# A Nanobody Against a Bacterial DUF4143 Domain-Containing Protein

Target, a bacterial DUF4143 domain-containing protein: MCHFLSDVEGYKTDLHFLRDVEGREVDFLVTENRRPWFAVEVKAGSKEVSKNLTYFGQRLEIPFRYQVVSEKDVDIRKDTVRIISLDRFLVSLV

Starting nanobody: DVQLQASGGGSVQAGGSLRLSCVASQNILTLLMMGWYRQVPGSQRERVALILGPRIFYAGSVEGRFTISRDNAKNSIYLQMNNLKPEDSAVYYCRALRFRAYWGQGTQVTVSS

Co-folded model of the target and the binder:
């Protein structure tokens, strides 16, 4: 079961926690006008693509999928996921 | 616009503690990120601690000594700074991110030997 925790009304975007009944999790999903926009999974490393991010990305048709890592100067694409350093990710949002 | 009001700075001896507070003018649950940055004269602002969704990040230089926390009912975040060192002296800024970056005014932290 996916649990969506809407934390604010009245704006274009909402932030949601993703978890299903089998315990798969992604740290959060951002929606725009209730439509999936991007999802974020925080990982220690960049070697393996998050299986849960791939899974939810496909099932919820999430167009942008970010694996955010603490390693510096990372910005690569593996499959449908962009693996990116935290500071680069924060710059890309502004 | 989101307005951010930071407070709690001051002077303290090395080894001491301070707690910074930042209150937002809007519901912080609508914010993608809130956090603390710091700046010494002549340098760029550097990330100290932040909350991004459900995740928390610390700069390596403060990990284990600083704790960021959130109080949703008060629209506030806090930075508990323990075991302060002279190199922690800086102006500390609260930051929020929604569709653009918002900065609070700085609060000076001075740690003397």
């Amino acid at each position: 079961m996916c649990h969506f925790l809407s934390d604010v009304e009245g704006y274009k975007t909402d932030l949601h926690f993703l978890r299903d009944v089998e315990g798969r999790e992604v740290d959060f999903l951002v929606t725009e006008n209730r439509r999936p926009w991007f999802a974020v999974e925080v990982k220690a490393g960049s070697k393996e693509v998050s299986k849960n991010l791939t899974y939810f990305g496909q099932r919820l048709e999430i167009p942008f999928r970010y694996q955010v890592v603490s390693e510096k100067d990372v910005d690569i694409r593996k499959d449908t996921v962009r693996i990116i350093s935290l500071d680069r990710f924060l710059v890309s949002l502004v | 616009d989101v307005q951010l009001q930071a407070s709690g700075g001051g002077s303290v001896q090395a080894g001491g503690s301070l707690r910074l507070s930042c209150v937002a003018s809007q519901n912080i649950l609508t914010l993608l990120m809130m956090g603390w940055y710091r700046q010494v004269p002549g340098s760029q602002r550097e990330r100290v601690a932040l909350i991004l969704g459900p995740r928390i990040f610390y700069a390596g230089s403060v990990e284990g000594r600083f704790t960021i926390s959130r109080d949703n009912a008060k629209n506030s975040i806090y930075l508990q700074m323990n075991n302060l060192k002279p190199e922690d002296s800086a102006v500390y800024y609260c930051r929020a991110l929604r569709f653009r970056a918002y900065w609070g005014q700085g609060t000076q932290v001075t740690v003397s030997s």

The site combined strand residues of the target, including T13, D27, F28, V30, E32, F38 and V42, with a helical stretch from L86 to V91 and loop residues such as Y11, L93 and V94. Much of it was nonpolar, with acidic side chains interspersed. Residues are numbered sequentially along each chain, without an antibody numbering scheme.

Every structure and binding outcome described here was computed, and none was measured. Each round made one or more swaps in the template, the best design up to that point, and was judged against it.

## The CDR2 and CDR3 contacts

In round 1, R55Y likely disfavored complex formation, and by a wide margin. The binder's R55, in CDR2, had lain against target D27 and V42 and formed a salt bridge with D27. With tyrosine there, no reliable binding geometry emerged. Arginine offers both a long stem for packing and a charged tip, and losing the charge opposite D27 was a plausible cause.

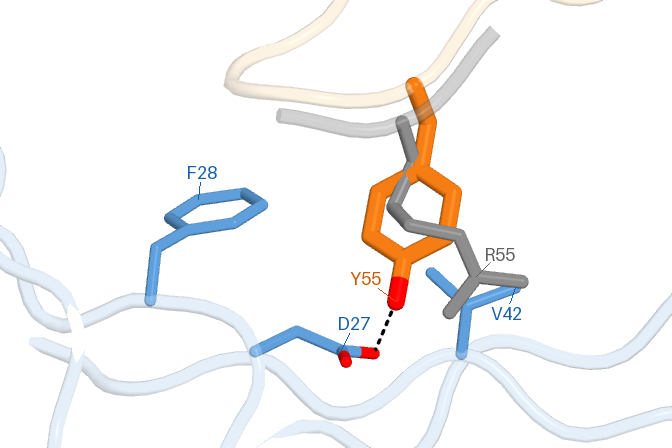
R55Y beside target D27, F28 and V42, with the old side chain in gray, the new one in orange and target residues in blue. These views use one predicted model apiece and draw its polar contacts as dashes; the description keeps to bonds found in a majority of the models.

Following F99Y in round 2, the binder was expected to hold the target about as tightly as the template did. F99, in CDR3, had rested on target T13, whereas the tyrosine only grazed target L93. Giving up the T13 contact at no apparent cost suggested that the ring contributed little. The template was unchanged.

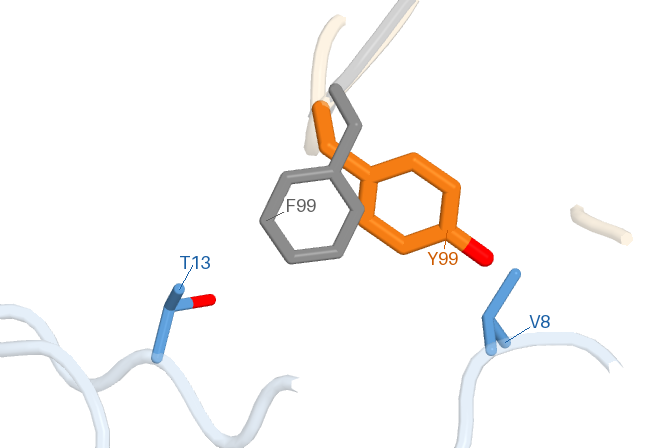
F99Y with target V8 and T13.

## The nonpolar face and its borders

The round 3 variant, L32I + L52I + L97I, was predicted to bind worse. These leucines, one in each CDR, had covered a nonpolar face of the target: L32 met F28 and L93, L52 met F28 and F89, and L97 met L93. The variant could not be placed with confidence. Isoleucine is just as hydrophobic but branches nearer the backbone, so shape may have mattered, though no single swap could be blamed.

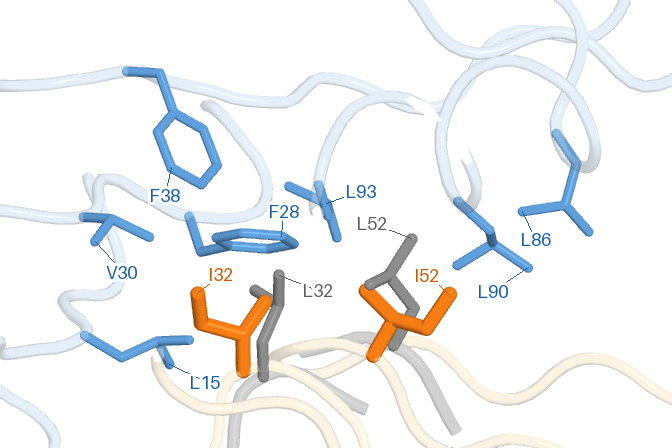
L32I and L52I among target residues including F28, V30, F38 and L93.

When P54R was assessed in round 4, the modelled binder performed like the template. The CDR2 proline had sat against target D27 and F28. Arginine reached instead to target F17 and made a salt bridge with target E25. The new contacts seemed only to compensate for the old, and the swap was not adopted in this round.

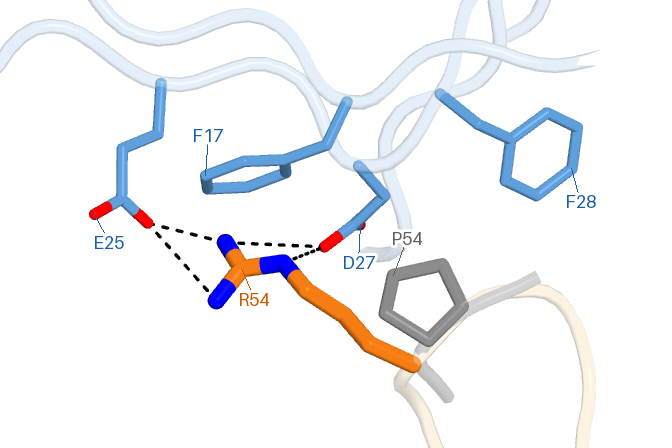
P54R with target F17, E25, D27 and F28.

As a result of A101P in round 5, predicted affinity was lost. A101, in CDR3, had only brushed target V94, yet the proline variant had no dependable pose. So faint a contact hardly explained the loss. Proline restricts the backbone and lacks an amide hydrogen, which may have disturbed the loop.

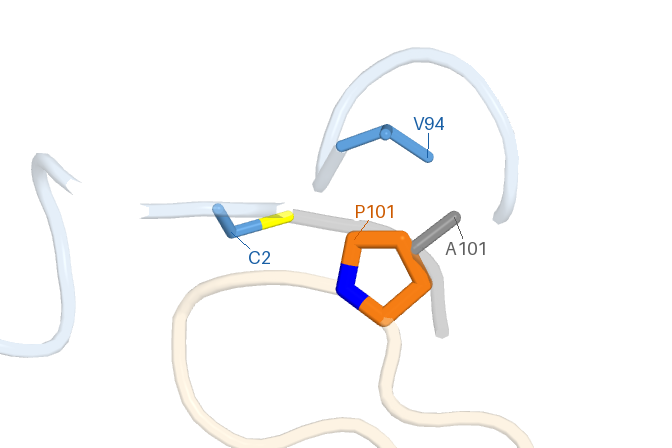
A101P with target C2 and V94.

In round 6, L52T + G53R + F99W likely weighed heavily against complex formation. In the template, L52 had met target F28 and F89, G53 had lightly touched target L15 and F28, and F99 had rested on target T13. No convincing complex was obtained. Threonine reduced the nonpolar surface, arginine added bulk and charge where there had been no side chain, and tryptophan enlarged the ring. Any of these could have been responsible.

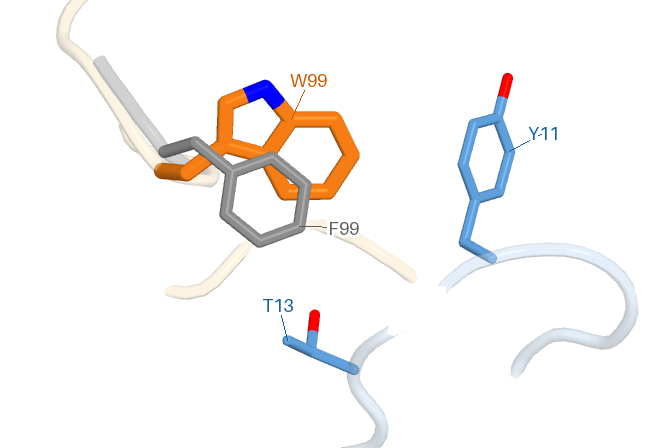
F99W near target Y11 and T13, with the variant laid onto the earlier design's pose.

## CDR1 and the neighboring CDR3 loop

Following L29P in round 7, the binder was expected to bind about as tightly as before. L29, in CDR1, had made only glancing contact with target V8, and proline made no lasting contact at all. The leucine appeared dispensable, but its replacement brought no benefit and was not kept.

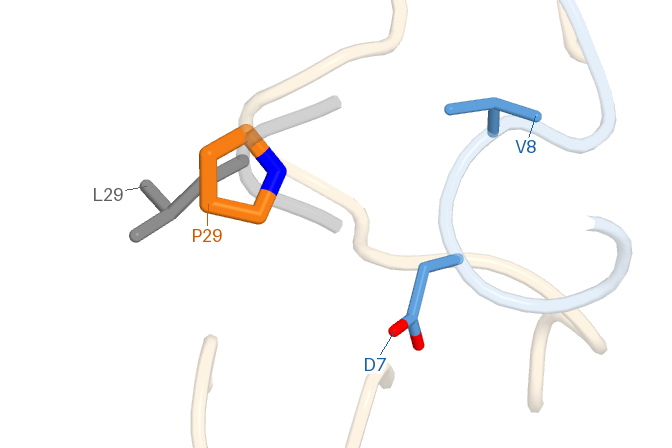
L29P with target D7 and V8.

The L32F variant of round 8 was predicted to bind the target better. Leucine at this CDR1 position had reached target F28 and L93. Phenylalanine preserved those contacts and extended to target V30, F38 and F89, while the binder's M33 settled against target L90. The broad ring apparently filled an aromatic and aliphatic pocket that leucine had only partly occupied. This variant became the template.

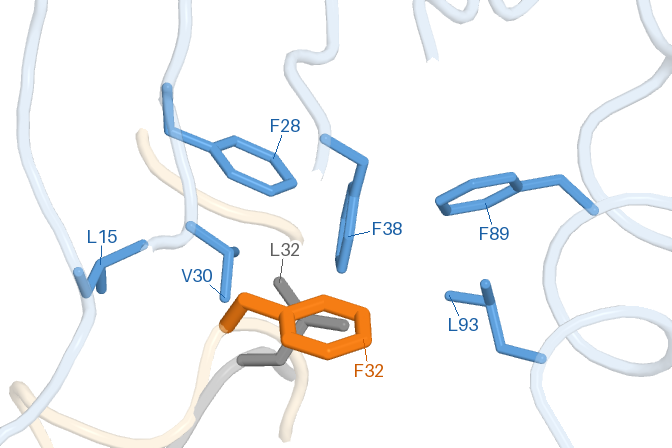
L32F among target L15, F28, V30, F38, F89 and L93.

On assessment in round 9, A101M underperformed the new template in the prediction. Methionine turned alanine's faint touch on target V94 into real packing. The binder's L50 also gained contact with target L86 and L90, and its L97 with target L93. These additions did not explain the poorer outcome, and they showed that a more extensive interface need not be a more favorable one. Alanine stayed.

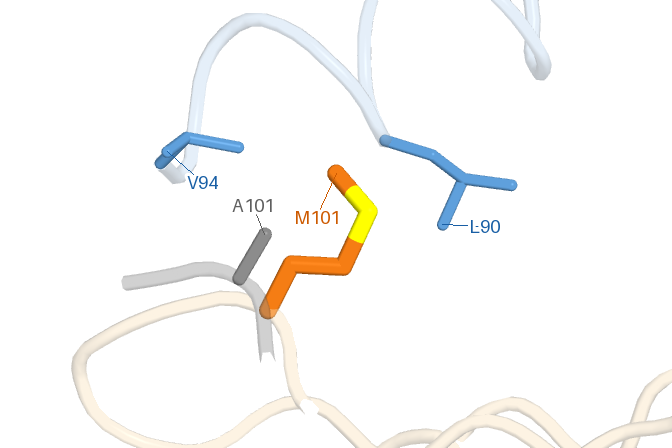
A101M with target L90 and V94.

As a result of M33A + P54R + F99K in round 10, predicted affinity rose greatly. Alanine gave up the contact between M33 and target L90, while the binder's L50 came to lie against target L86 and L90. Position 54 exchanged target D27 for F17. At position 99, a ring that in this template leaned on target W37 gave way to a lysine that formed a salt bridge with target E32.

The charge pair was an attractive explanation, and trimming M33 may have made room for L50, but this round could not apportion the credit. All three swaps entered the template.

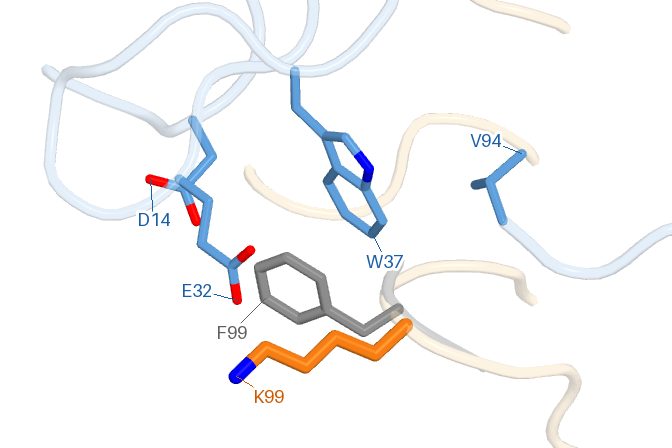
F99K with target D14, E32, W37 and V94.

In round 11, L29S likely favored complex formation. The leucine had by now been skimming target T13 and L15, and serine kept only a light touch on L15. Elsewhere, the binder's K99 gained a hydrogen bond to the backbone of target Y11. Since proline had earlier made no difference, albeit in another template, removing leucine was perhaps not the whole story. A small polar residue may have let the neighboring loops settle more comfortably. S29 was carried forward.

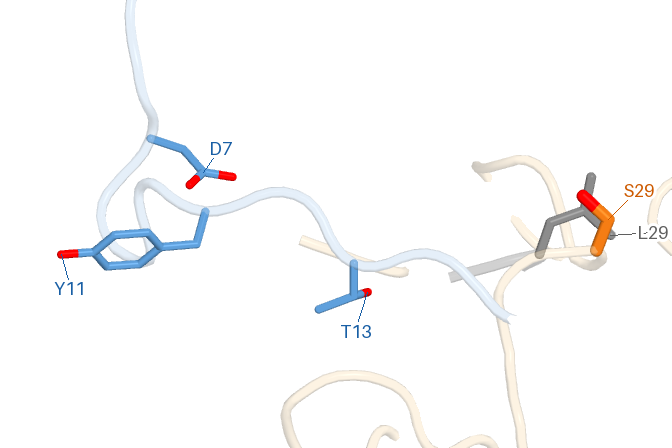
L29S with target D7, Y11 and T13.

## The aromatic pocket and the E32 edge

Following F32L in round 12, the binder was expected to bind far less tightly. Phenylalanine had engaged target F28, V30, F38, F89 and L93, and leucine retained only V30. Although the binder's L52 picked up target F89, its R95 lost a hydrogen bond to the backbone of target L90, and its K99 slipped off target T13. The ring therefore seemed both to fill the pocket and to position the surrounding contacts. F32 remained.

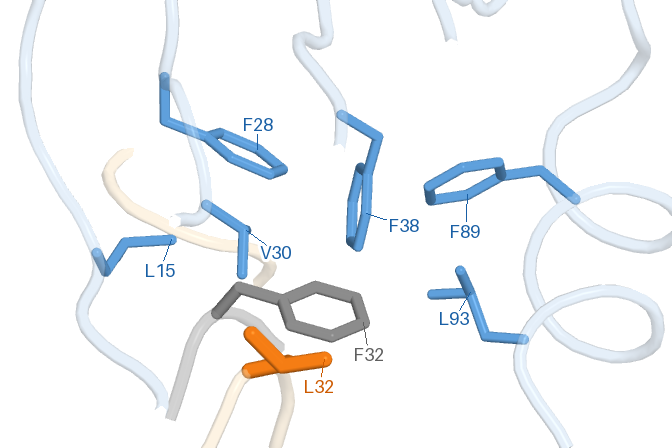
F32L among target L15, F28, V30, F38, F89 and L93.

The K99F variant of round 13 was predicted to bind worse. Lysine had lain along target Y11 and T13, donated a hydrogen bond to the Y11 backbone and paired with target E32. Phenylalanine rested against target Y11 and W37 but could supply neither polar interaction. This single reversal isolated a contribution from lysine, supporting the inference that it accounted for at least part of the round 10 gain. K99 was retained.

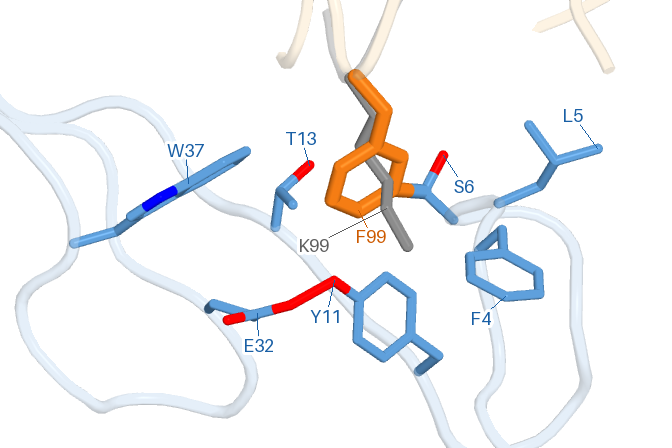
K99F with nearby target residues including Y11, T13, E32 and W37.

## The helix and the flanking loops

When L50F was assessed in round 14, the modelled binder fell short of the template. L50, in CDR2, had spanned L86 and L90 on the target's helix. Phenylalanine kept only L90, although the binder's L52 gained target F89. A branched aliphatic side chain probably fitted between these helical leucines better than a flat ring, and L50 was left in place.

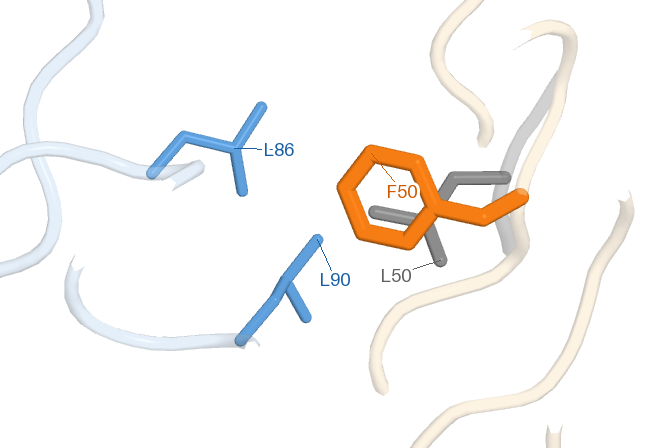
L50F with target L86 and L90.

As a result of R55F + R100Y + Y102R in round 15, predicted affinity fell sharply. F55 still lay against target D27 and V42, but the salt bridge was gone. In CDR3, Y100 reached target V94 where arginine had made no stable contact, and position 102 stayed clear of the target. The binder's K99 gained target W37 but lost T13 and its hydrogen bond to Y11. The outcome agreed with round 1 in pointing to the charge at position 55, though the CDR3 swaps may have shared the blame.

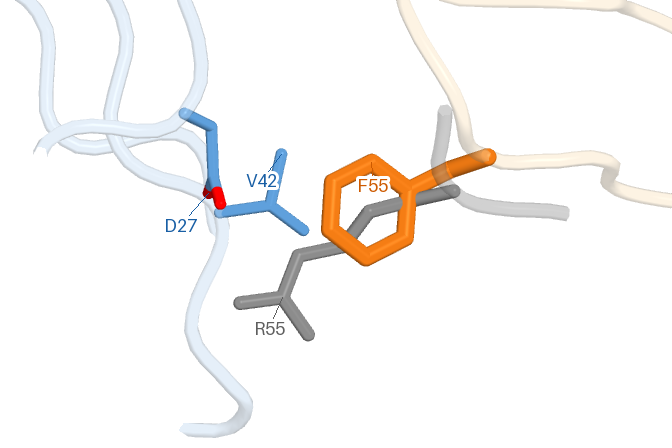
R55F with target D27 and V42.

In round 16, L52Y + L97T + R98N likely disfavored complex formation strongly. L52 had rested on target F28, while in CDR3, L97 had grazed target L90 and R98 had grazed target T13 and W37. The variant yielded no trustworthy pose. Tyrosine may have crowded the nonpolar face, or the CDR3 swaps may have reshaped their loop, and the effects could not be separated.

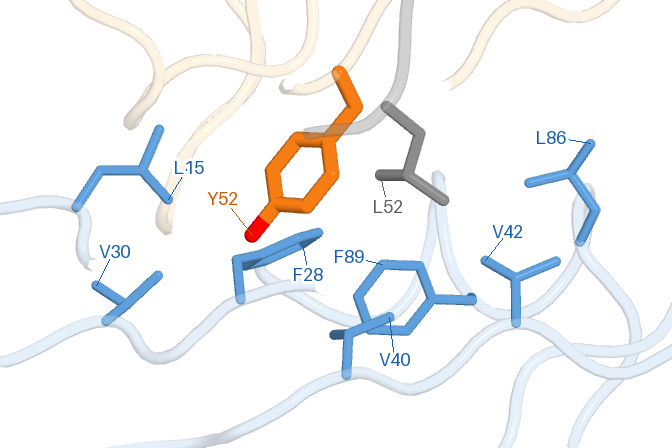
L52Y among target residues including F28, V30, V42 and F89, with the variant laid onto the earlier design's pose.

## The complete interface

The best design overall was the round 11 template, carrying L29S + L32F + M33A + P54R + F99K. It was predicted to bind far better than the starting nanobody, with a confidently modelled interface.

Final nanobody: DVQLQASGGGSVQAGGSLRLSCVASQNISTLFAMGWYRQVPGSQRERVALILGRRIFYAGSVEGRFTISRDNAKNSIYLQMNNLKPEDSAVYYCRALRKRAYWGQGTQVTVSS

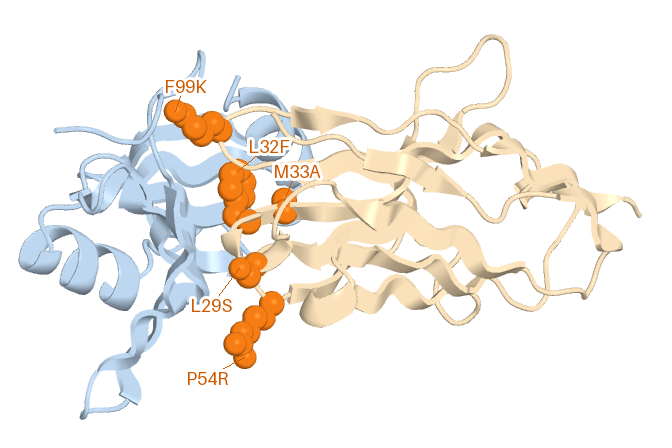
The whole final complex, with the target in pale blue, the binder in pale orange and side chains differing from the start as orange spheres.

The predictions favored a binder with a well-fitted nonpolar center bordered by positive charges. At the center, position 32 called for phenylalanine to fill the pocket of target F28, V30, F38, F89 and L93. Position 50 preferred leucine against target L86 and L90. The binder's L52 covered target F28, and its F57, never varied, covered target V42 and L86.

Around that center, the predictions favored arginine at 55 opposite target D27 and lysine at 99 opposite target E32 and the Y11 backbone. The binder's R47 paired with target D87 and its R95 bonded to the target L90 backbone, though neither was tested. Serine suited position 29, while the separate value of A33 and R54 in the final design remained unresolved. The binder's D1 lay near the like-charged target E9, a possible liability left unexamined.

The changes to avoid, by these predictions, were aromatic rings in place of R55, K99 or L50, a return to leucine at 32, and proline or methionine at 101. Every variant that replaced L52 also fared worse, although always alongside other swaps. Added bulk was favored where a pocket could receive it, and the acidic borders were best met with a complementary charge.